Researcher: The target is a thioredoxin-like protein from Winogradskyella, possibly a single domain of it. Where does our 83-residue minibinder sit?

Target: MKYHILSVLFCFIAISSFSQNVKWENNYAKAIESTRNTDKTLLLYFVDGEDSGTERKIKQEIFKADELKSLTKDFVVYKIDVNTKSRDSKYNERLISSYNYNRVFPSIKIAVVPSVYAPQLFTNFDDEGIKAFLDTLKKL

Starting binder: QKKKRLFGINIYREGNKAVVHVLDFDSDDEDSDVKFELDIKKPGIIKVKNKKAIVIAEITKKEVKVEVVDKDGLRLVAEKLLQ

Predicted structure:
């Protein structure tokens, strides 16, 4: 009995890995098509490529958070790393000049929403800032 | 429904002006964007268009409301400006 429970749990974990409500895209065209074709919310994640404490906090407390995974909404995350060369550099510079013109890193823009609101760029990721960001995602 | 062109809408304040920027995600060309400024002290409706979309901005004392219209859809955005 216990070995069958462990086998079922292993299969469940593997299935969950393929069905997450957050889809990471590192290709601009794919990020846009994923957003358009699936009516998902587009998040632009601006980083400078350093493994800072804030980037680790965002990864753990936003993108891997159970609170985000429990939402019935789906998200596309397009990561823009300003210190890494990209084929999409022309698009990436345009997004920075449009949404992150003060060049704050790390930061997150909720860029495409089905809602009436266009939230401002998120630049505060202390506990209150993370709560505010997650609360905003819930209201979309 | 037909495939929608994907737009990003950003509304921010610079002093007595509201800046409206409609970004066309399907283009890498800044000339495809619709960008204009509004005087927040002059309520009214402004319509700006390019080849791909019509942008309608309504200014009241409390808020700027922006609508993007193309031939297949409408996207509605509202942001309040405090005076």
């Amino acid at each position: 009995m216990k070995y069958h429970i462990l086998s079922v749990l292993f299969c469940f974990i593997a299935i969950s890995s393929f069905s997450q409500n957050v889809k990471w895209e590192n290709n601009y065209a794919k990020a846009i098509e994923s957003t358009r074709n699936t009516d998902k919310t587009l998040l632009l994640y601006f980083v400078d490529g350093e493994d800072s404490g804030t980037e680790r906090k965002i990864k753990q407390e936003i993108f891997k958070a159970d609170e985000l995974k429990s939402l019935t909404k789906d998200f596309v995350v397009y990561k823009i790393d300003v210190n890494t060369k990209s084929r999409d550099s022309k698009y990436n510079e345009r997004l920075i000049s449009s949404y992150n013109y003060n060049r704050v890193f790390p930061s997150i823009k909720i860029a495409v929403v089905p809602s009436v609101y266009a939230p401002q760029l998120f630049t505060n990721f202390d506990d209150e800032g993370i709560k505010a960001f997650l609360d905003t995602l819930k209201k979309l | 429904q037909k495939k929608k062109r994907l737009f990003g809408i950003n509304i921010y304040r610079e002093g007595n002006k509201a800046v409206v920027h409609v970004l066309d995600f399907d283009s890498d060309d800044e000339d495809s964007d619709v960008k204009f400024e509004l005087d927040i002290k002059k309520p009214g409706i402004i319509k700006v268009k390019n080849k791909k979309a019509i942008v309608i901005a309504e200014i009241t004392k409390k808020e700027v409301k922006v609508e993007v219209v193309d031939k297949d859809g409408l996207r509605l955005v509202a942001e309040k400006l405090l005076q």

Modeller: It covers the target's helical residues around Ile32 and Arg94, and a strand and loop running from Lys109 to Ala118. Every structure and effect on binding here comes from computation, not experiment.

Researcher: With Asn10→Ile/Ile11→Gln/Phe25→Arg/Ala78→Trp, would the binder hold on more firmly?

Modeller: No, far less firmly in the prediction, with no reliable placement. The original Phe25 reaches from a loop to target Ile32, Leu42, Leu95, Tyr99 and Val112. That hydrophobic patch probably disfavors charged arginine, though four residues change together.

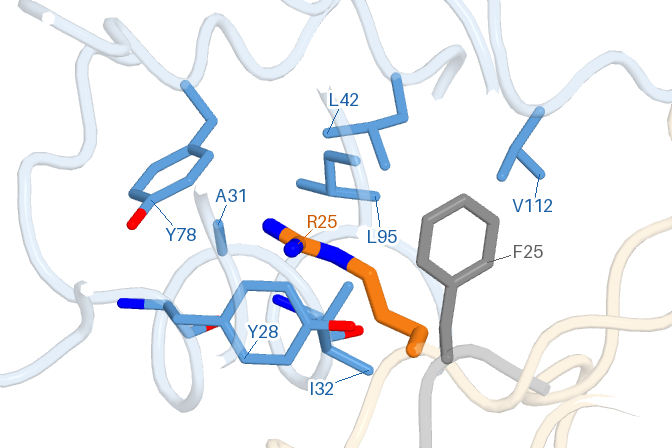
Phe25→Arg overlaid on the earlier pose near target Ile32 and Leu95, with the old side chain gray, the new orange and target residues blue. In every panel, a dashed line is a polar contact in that particular model; some don't hold up in repeat predictions, and the text doesn't count them.

Researcher: How does Leu6→Glu/Glu30→Arg change affinity?

Modeller: It probably lowers it, and the predicted pose becomes uncertain. Glu30 only grazes the target, but Leu6 rests against target Ile32, Thr35 and Val112, a largely nonpolar surface that likely suits a carboxylate poorly.

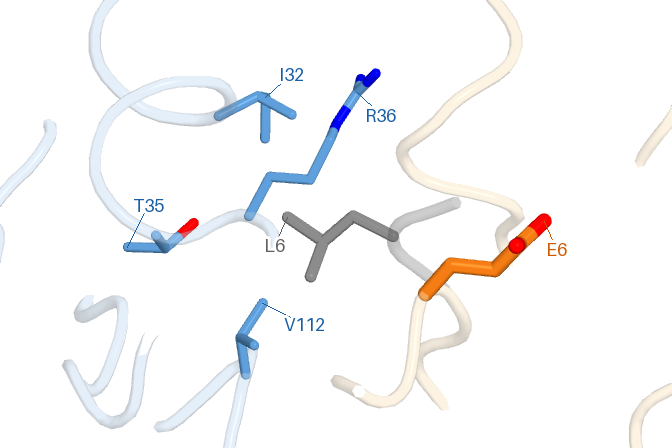
Leu6→Glu beside target Ile32, Thr35 and Val112.

Researcher: Estimate whether Tyr12→Arg/Leu23→Ile improves, impairs or maintains binding.

Modeller: It likely improves predicted binding, so this variant becomes the baseline for further substitutions. On the first strand, Arg12 lies against target Tyr101, which tyrosine only brushes. On the second, Ile23 keeps hydrophobic contact with target Leu95 and Tyr99. Either could be responsible.

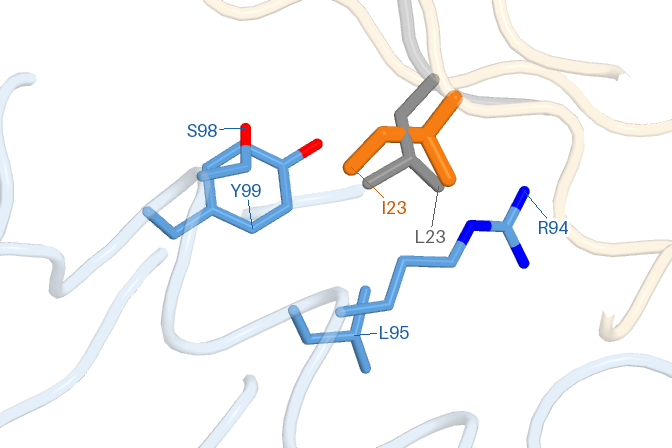
Leu23→Ile beside target Arg94, Leu95 and Tyr99.

Researcher: What is your best estimate for Asp24→Tyr/Asp33→Trp/Leu76→Trp/Lys80→Gln?

Modeller: It weakens binding, by this estimate. Trp76 gains packing with target Val112 and Val113, but target Arg94 loses its salt bridge to Asp33 and backbone hydrogen bonds with binder positions 24 and 27. Added bulk apparently fails to compensate.

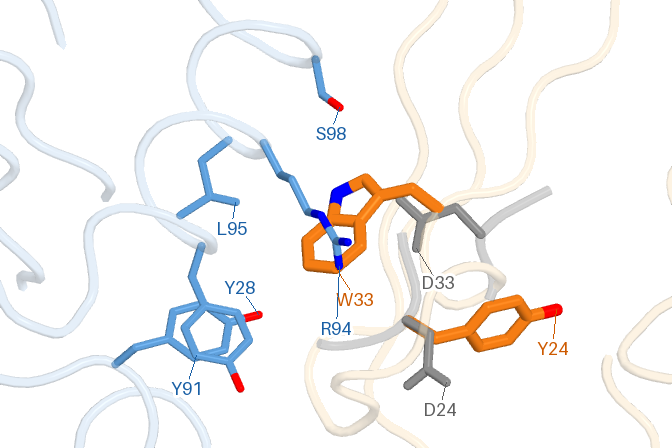
Asp33→Trp/Asp24→Tyr near target Tyr91 and Arg94.

Researcher: Is binding preserved, improved or reduced following Lys3→Arg/Ser32→Ala/Ala78→Gln/Glu79→Lys?

Modeller: Improved, as modelled, and all four join the baseline. Arg3 forms a salt bridge with target Glu33. On the last strand, Gln78 hydrogen-bonds to the backbone of target Ser115 and Ala118, while Lys79 pairs backbones with target Val116 and leans on target Tyr117. Both ends of the chain may contribute.

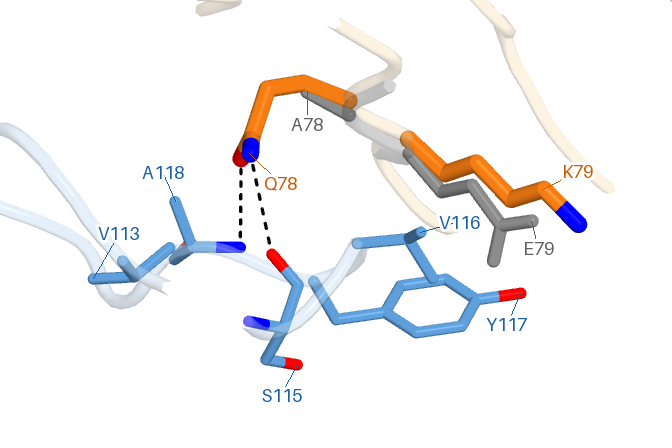
Ala78→Gln/Glu79→Lys along target Ser115 to Ala118.

Researcher: Is binding better after Lys4→Ser/Asp26→Glu/Ser27→Leu, or not?

Modeller: No, it's predicted to be much worse. Position 4 loses a backbone hydrogen bond with target Arg36, and Phe25 leaves target Leu42. Yet Glu26 and Leu27 keep their predecessors' bonds, so the contacts hardly explain so large a drop.

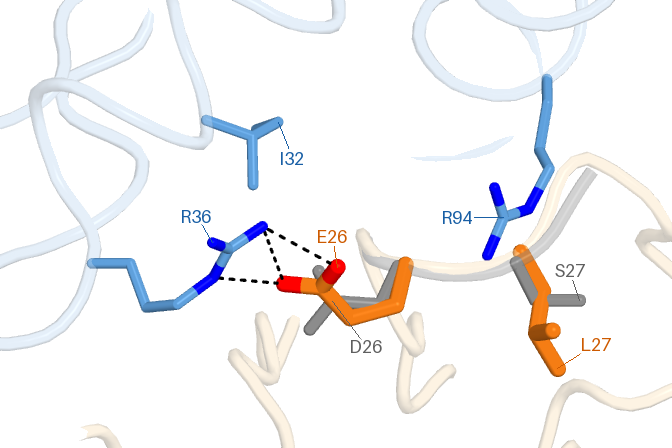
Asp26→Glu/Ser27→Leu near target Arg36 and Arg94.

Researcher: Would Leu6→Ile/Asp24→Pro/Asp33→Ser give a firmer hold?

Modeller: No, a looser one is expected. Ile6 meets target Thr35 and Arg36 but misses target Ile32 and Val112, suggesting that branching matters alongside hydrophobicity. Binder Phe25 also loses packing with target Tyr28, so the cause may be shared.

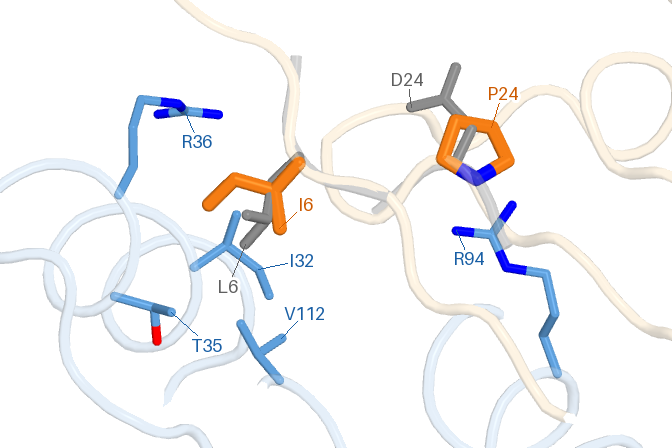
Leu6→Ile/Asp24→Pro near target Ile32, Thr35 and Arg94.

Researcher: What does Arg3→Lys/Gln78→Leu/Lys80→Glu do to affinity?

Modeller: The prediction is that it lowers it. Lys3 lacks the salt bridge to target Glu33, and leucine's side chain cannot reproduce Gln78's hydrogen bonds to the target backbone. A new bond from Glu80 to target Gln120 seems insufficient.

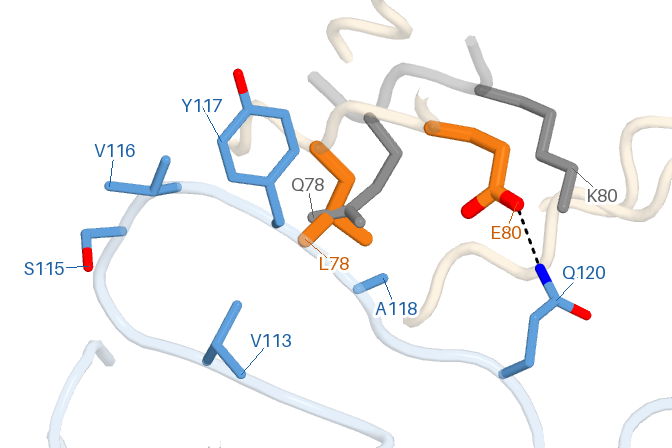
Gln78→Leu/Lys80→Glu near target Ser115, Ala118 and Gln120.

Researcher: Does Asp24→Glu/Glu63→Trp improve, impair or maintain binding?

Modeller: It likely impairs modelled binding. Glu24 keeps the backbone bond with target Arg94, but Trp63 gives up glutamate's hydrogen bond to target Tyr117, and Phe25 again loses packing with target Tyr28. Either loss could matter.

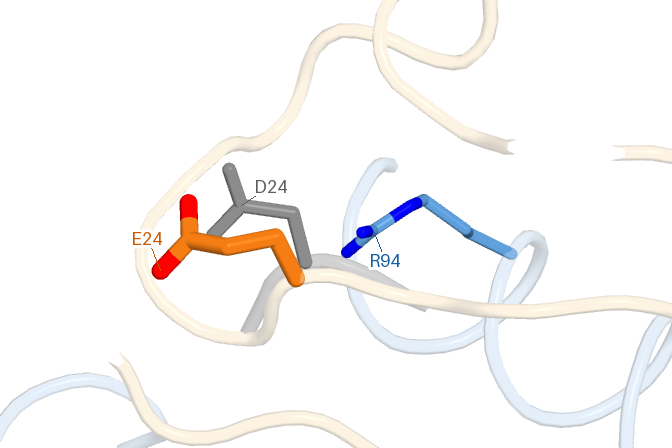
Asp24→Glu beside target Arg94.

Researcher: Would you estimate that Leu6→Glu/Asp33→Leu strengthens, weakens or preserves binding?

Modeller: It weakens it greatly, by this estimate, leaving no dependable pose. Leu33 cannot form a salt bridge with target Arg94, and charge again replaces Leu6's hydrophobic contact. Both Glu6 variants fare poorly, though neither isolates it.

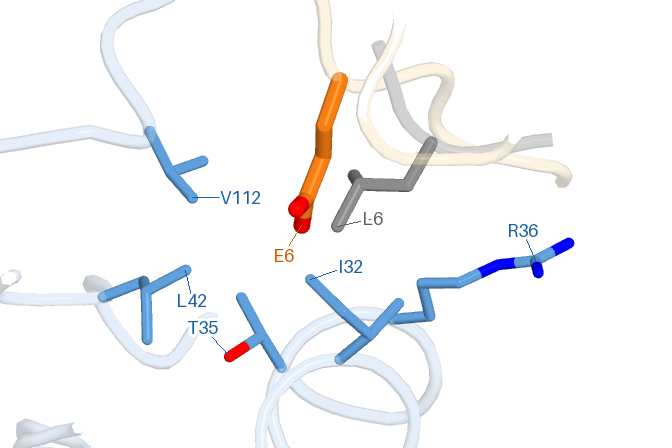
Leu6→Glu near target Ile32, Leu42 and Val112.

Researcher: Following Asp33→Thr/Lys35→Arg/Asn50→Met, is binding preserved, improved or reduced?

Modeller: Improved in the prediction, making this the baseline. None of these new strand residues makes firm target contact, and the salt bridge to target Arg94 proves dispensable here. The benefit may be indirect: His21 gains a hydrogen bond to target Ser97's backbone and packing with target Tyr101, while Asp28 hydrogen-bonds to target Tyr91.

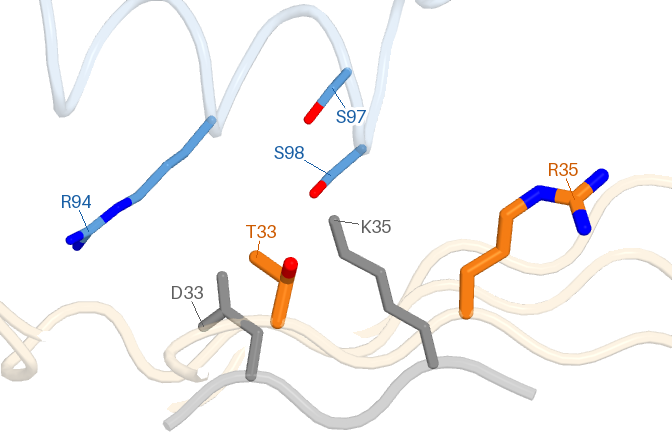
Asp33→Thr/Lys35→Arg near target Arg94, Ser97 and Ser98.

Researcher: Is binding better after Arg3→Gln/Ile23→Gln/Asp26→Tyr/Ser27→Trp?

Modeller: No, it's computed to be far worse. Salt bridges to target Glu33 and Arg36 vanish, and polar Gln23 merely skims target Arg94 and Tyr99, where isoleucine packs. Trp27's new contacts with target Tyr28, Ala29 and Tyr91 apparently cannot make up for this.

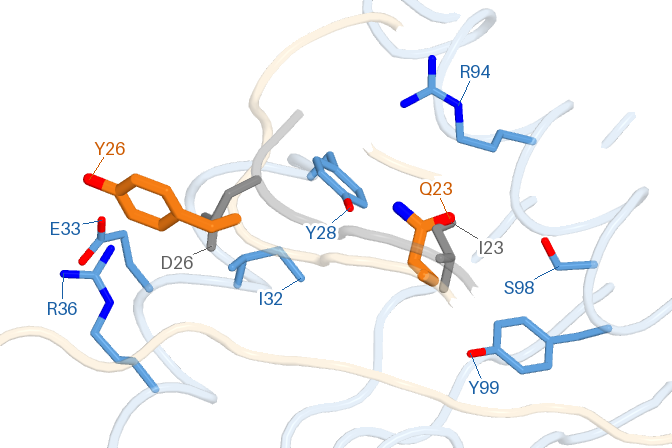
Ile23→Gln/Asp26→Tyr near target Arg36, Arg94 and Tyr99.

Researcher: Would the binder grip more firmly with Lys4→Tyr/Asn10→Trp/Asp29→Gln?

Modeller: No, less firmly, as modelled. Trp10 still touches target Tyr99 but lacks asparagine's hydrogen bonds to target Ser98 and Lys109, so a small amide may fit better. Binder loop positions 4 and 29 also lose backbone bonds with the target.

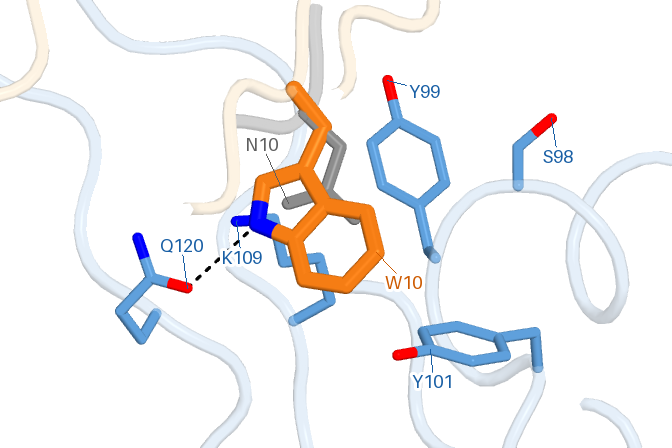
Asn10→Trp beside target Ser98, Tyr99 and Lys109.

Researcher: How does Val19→Ile/His21→Pro/Val55→Ile/Ile59→Val change affinity?

Modeller: Predicted affinity falls sharply, and no convincing pose emerges. Three substitutions are conservative, at positions with little or no target contact. Proline is the likeliest cause, since it removes the histidine ring from target Ser98 and Tyr101 and can disrupt the binder's second strand.

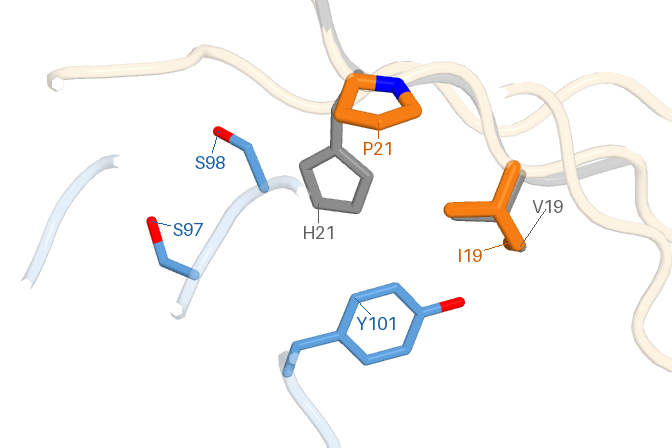
His21→Pro/Val19→Ile overlaid on the earlier pose near target Ser97, Ser98 and Tyr101.

Researcher: Estimate the effect of Asn10→Phe/Gln78→Ile/Lys79→Tyr on binding.

Modeller: It is expected to impair it severely. All three pack against the target, but the hydrogen bonds of Asn10 and Gln78 disappear, and His21 loses target Ser97 and Tyr101. These sites seem to favor polar partners over extra hydrophobic surface.

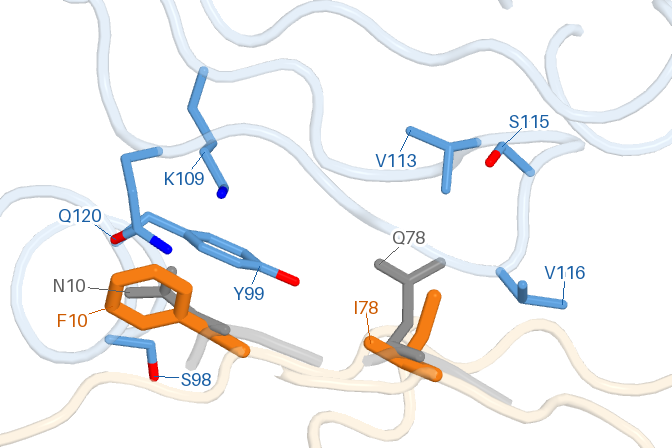
Asn10→Phe/Gln78→Ile near target Tyr99, Lys109 and Val116.

Researcher: Does Arg3→Ile/Ile23→Val/Asp26→Ser/Glu63→Thr strengthen, weaken or preserve binding?

Modeller: It weakens it, by this estimate. Ile3 has no stable contact, Ser26 offers target Arg36 a hydrogen bond instead of a salt bridge, and the smaller Val23 scarcely reaches target Tyr99. Lost charge pairing and looser packing may both count.

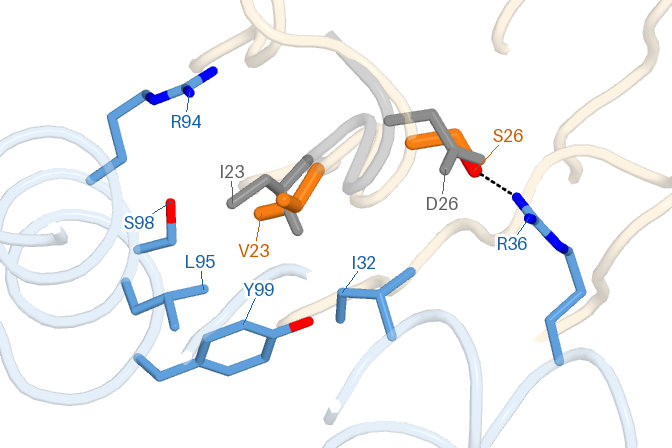
Ile23→Val/Asp26→Ser near target Arg36, Leu95 and Tyr99.

Researcher: Which design comes out best overall?

Modeller: The one carrying Lys3→Arg/Tyr12→Arg/Leu23→Ile/Ser32→Ala/Asp33→Thr/Lys35→Arg/Asn50→Met/Ala78→Gln/Glu79→Lys. It is predicted to bind far better than the start, with a confidently modelled interface.

Its sequence: QKRKRLFGINIRREGNKAVVHVIDFDSDDEDATVRFELDIKKPGIIKVKMKKAIVIAEITKKEVKVEVVDKDGLRLVQKKLLQ

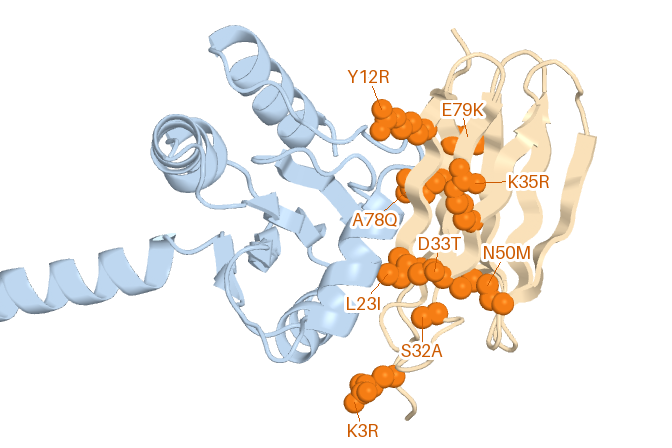
The final complex, with the target pale blue, the binder pale orange and side chains that differ from the start as orange spheres.

Researcher: What does this target want from a binder?

Modeller: No substitution appears alone, so individual roles are inferred. The predictions favor a hydrophobic center of binder Leu6, Ile23 and Phe25, covering the patch around target Ile32, Leu95, Tyr99 and Val112.

Around it they favor matched polar groups: Arg3 and Asp26 opposite target Glu33 and Arg36, amides at binder positions 10 and 78 to bond with the target backbone, and Arg12 and His21 against target Tyr101. Lys79 adds backbone pairing with target Val116.

They disfavor charge at binder positions 6 and 25, a smaller or polar residue at 23, proline at 21, replacing Asp24, and trading the amides' hydrogen bonds for hydrophobic bulk.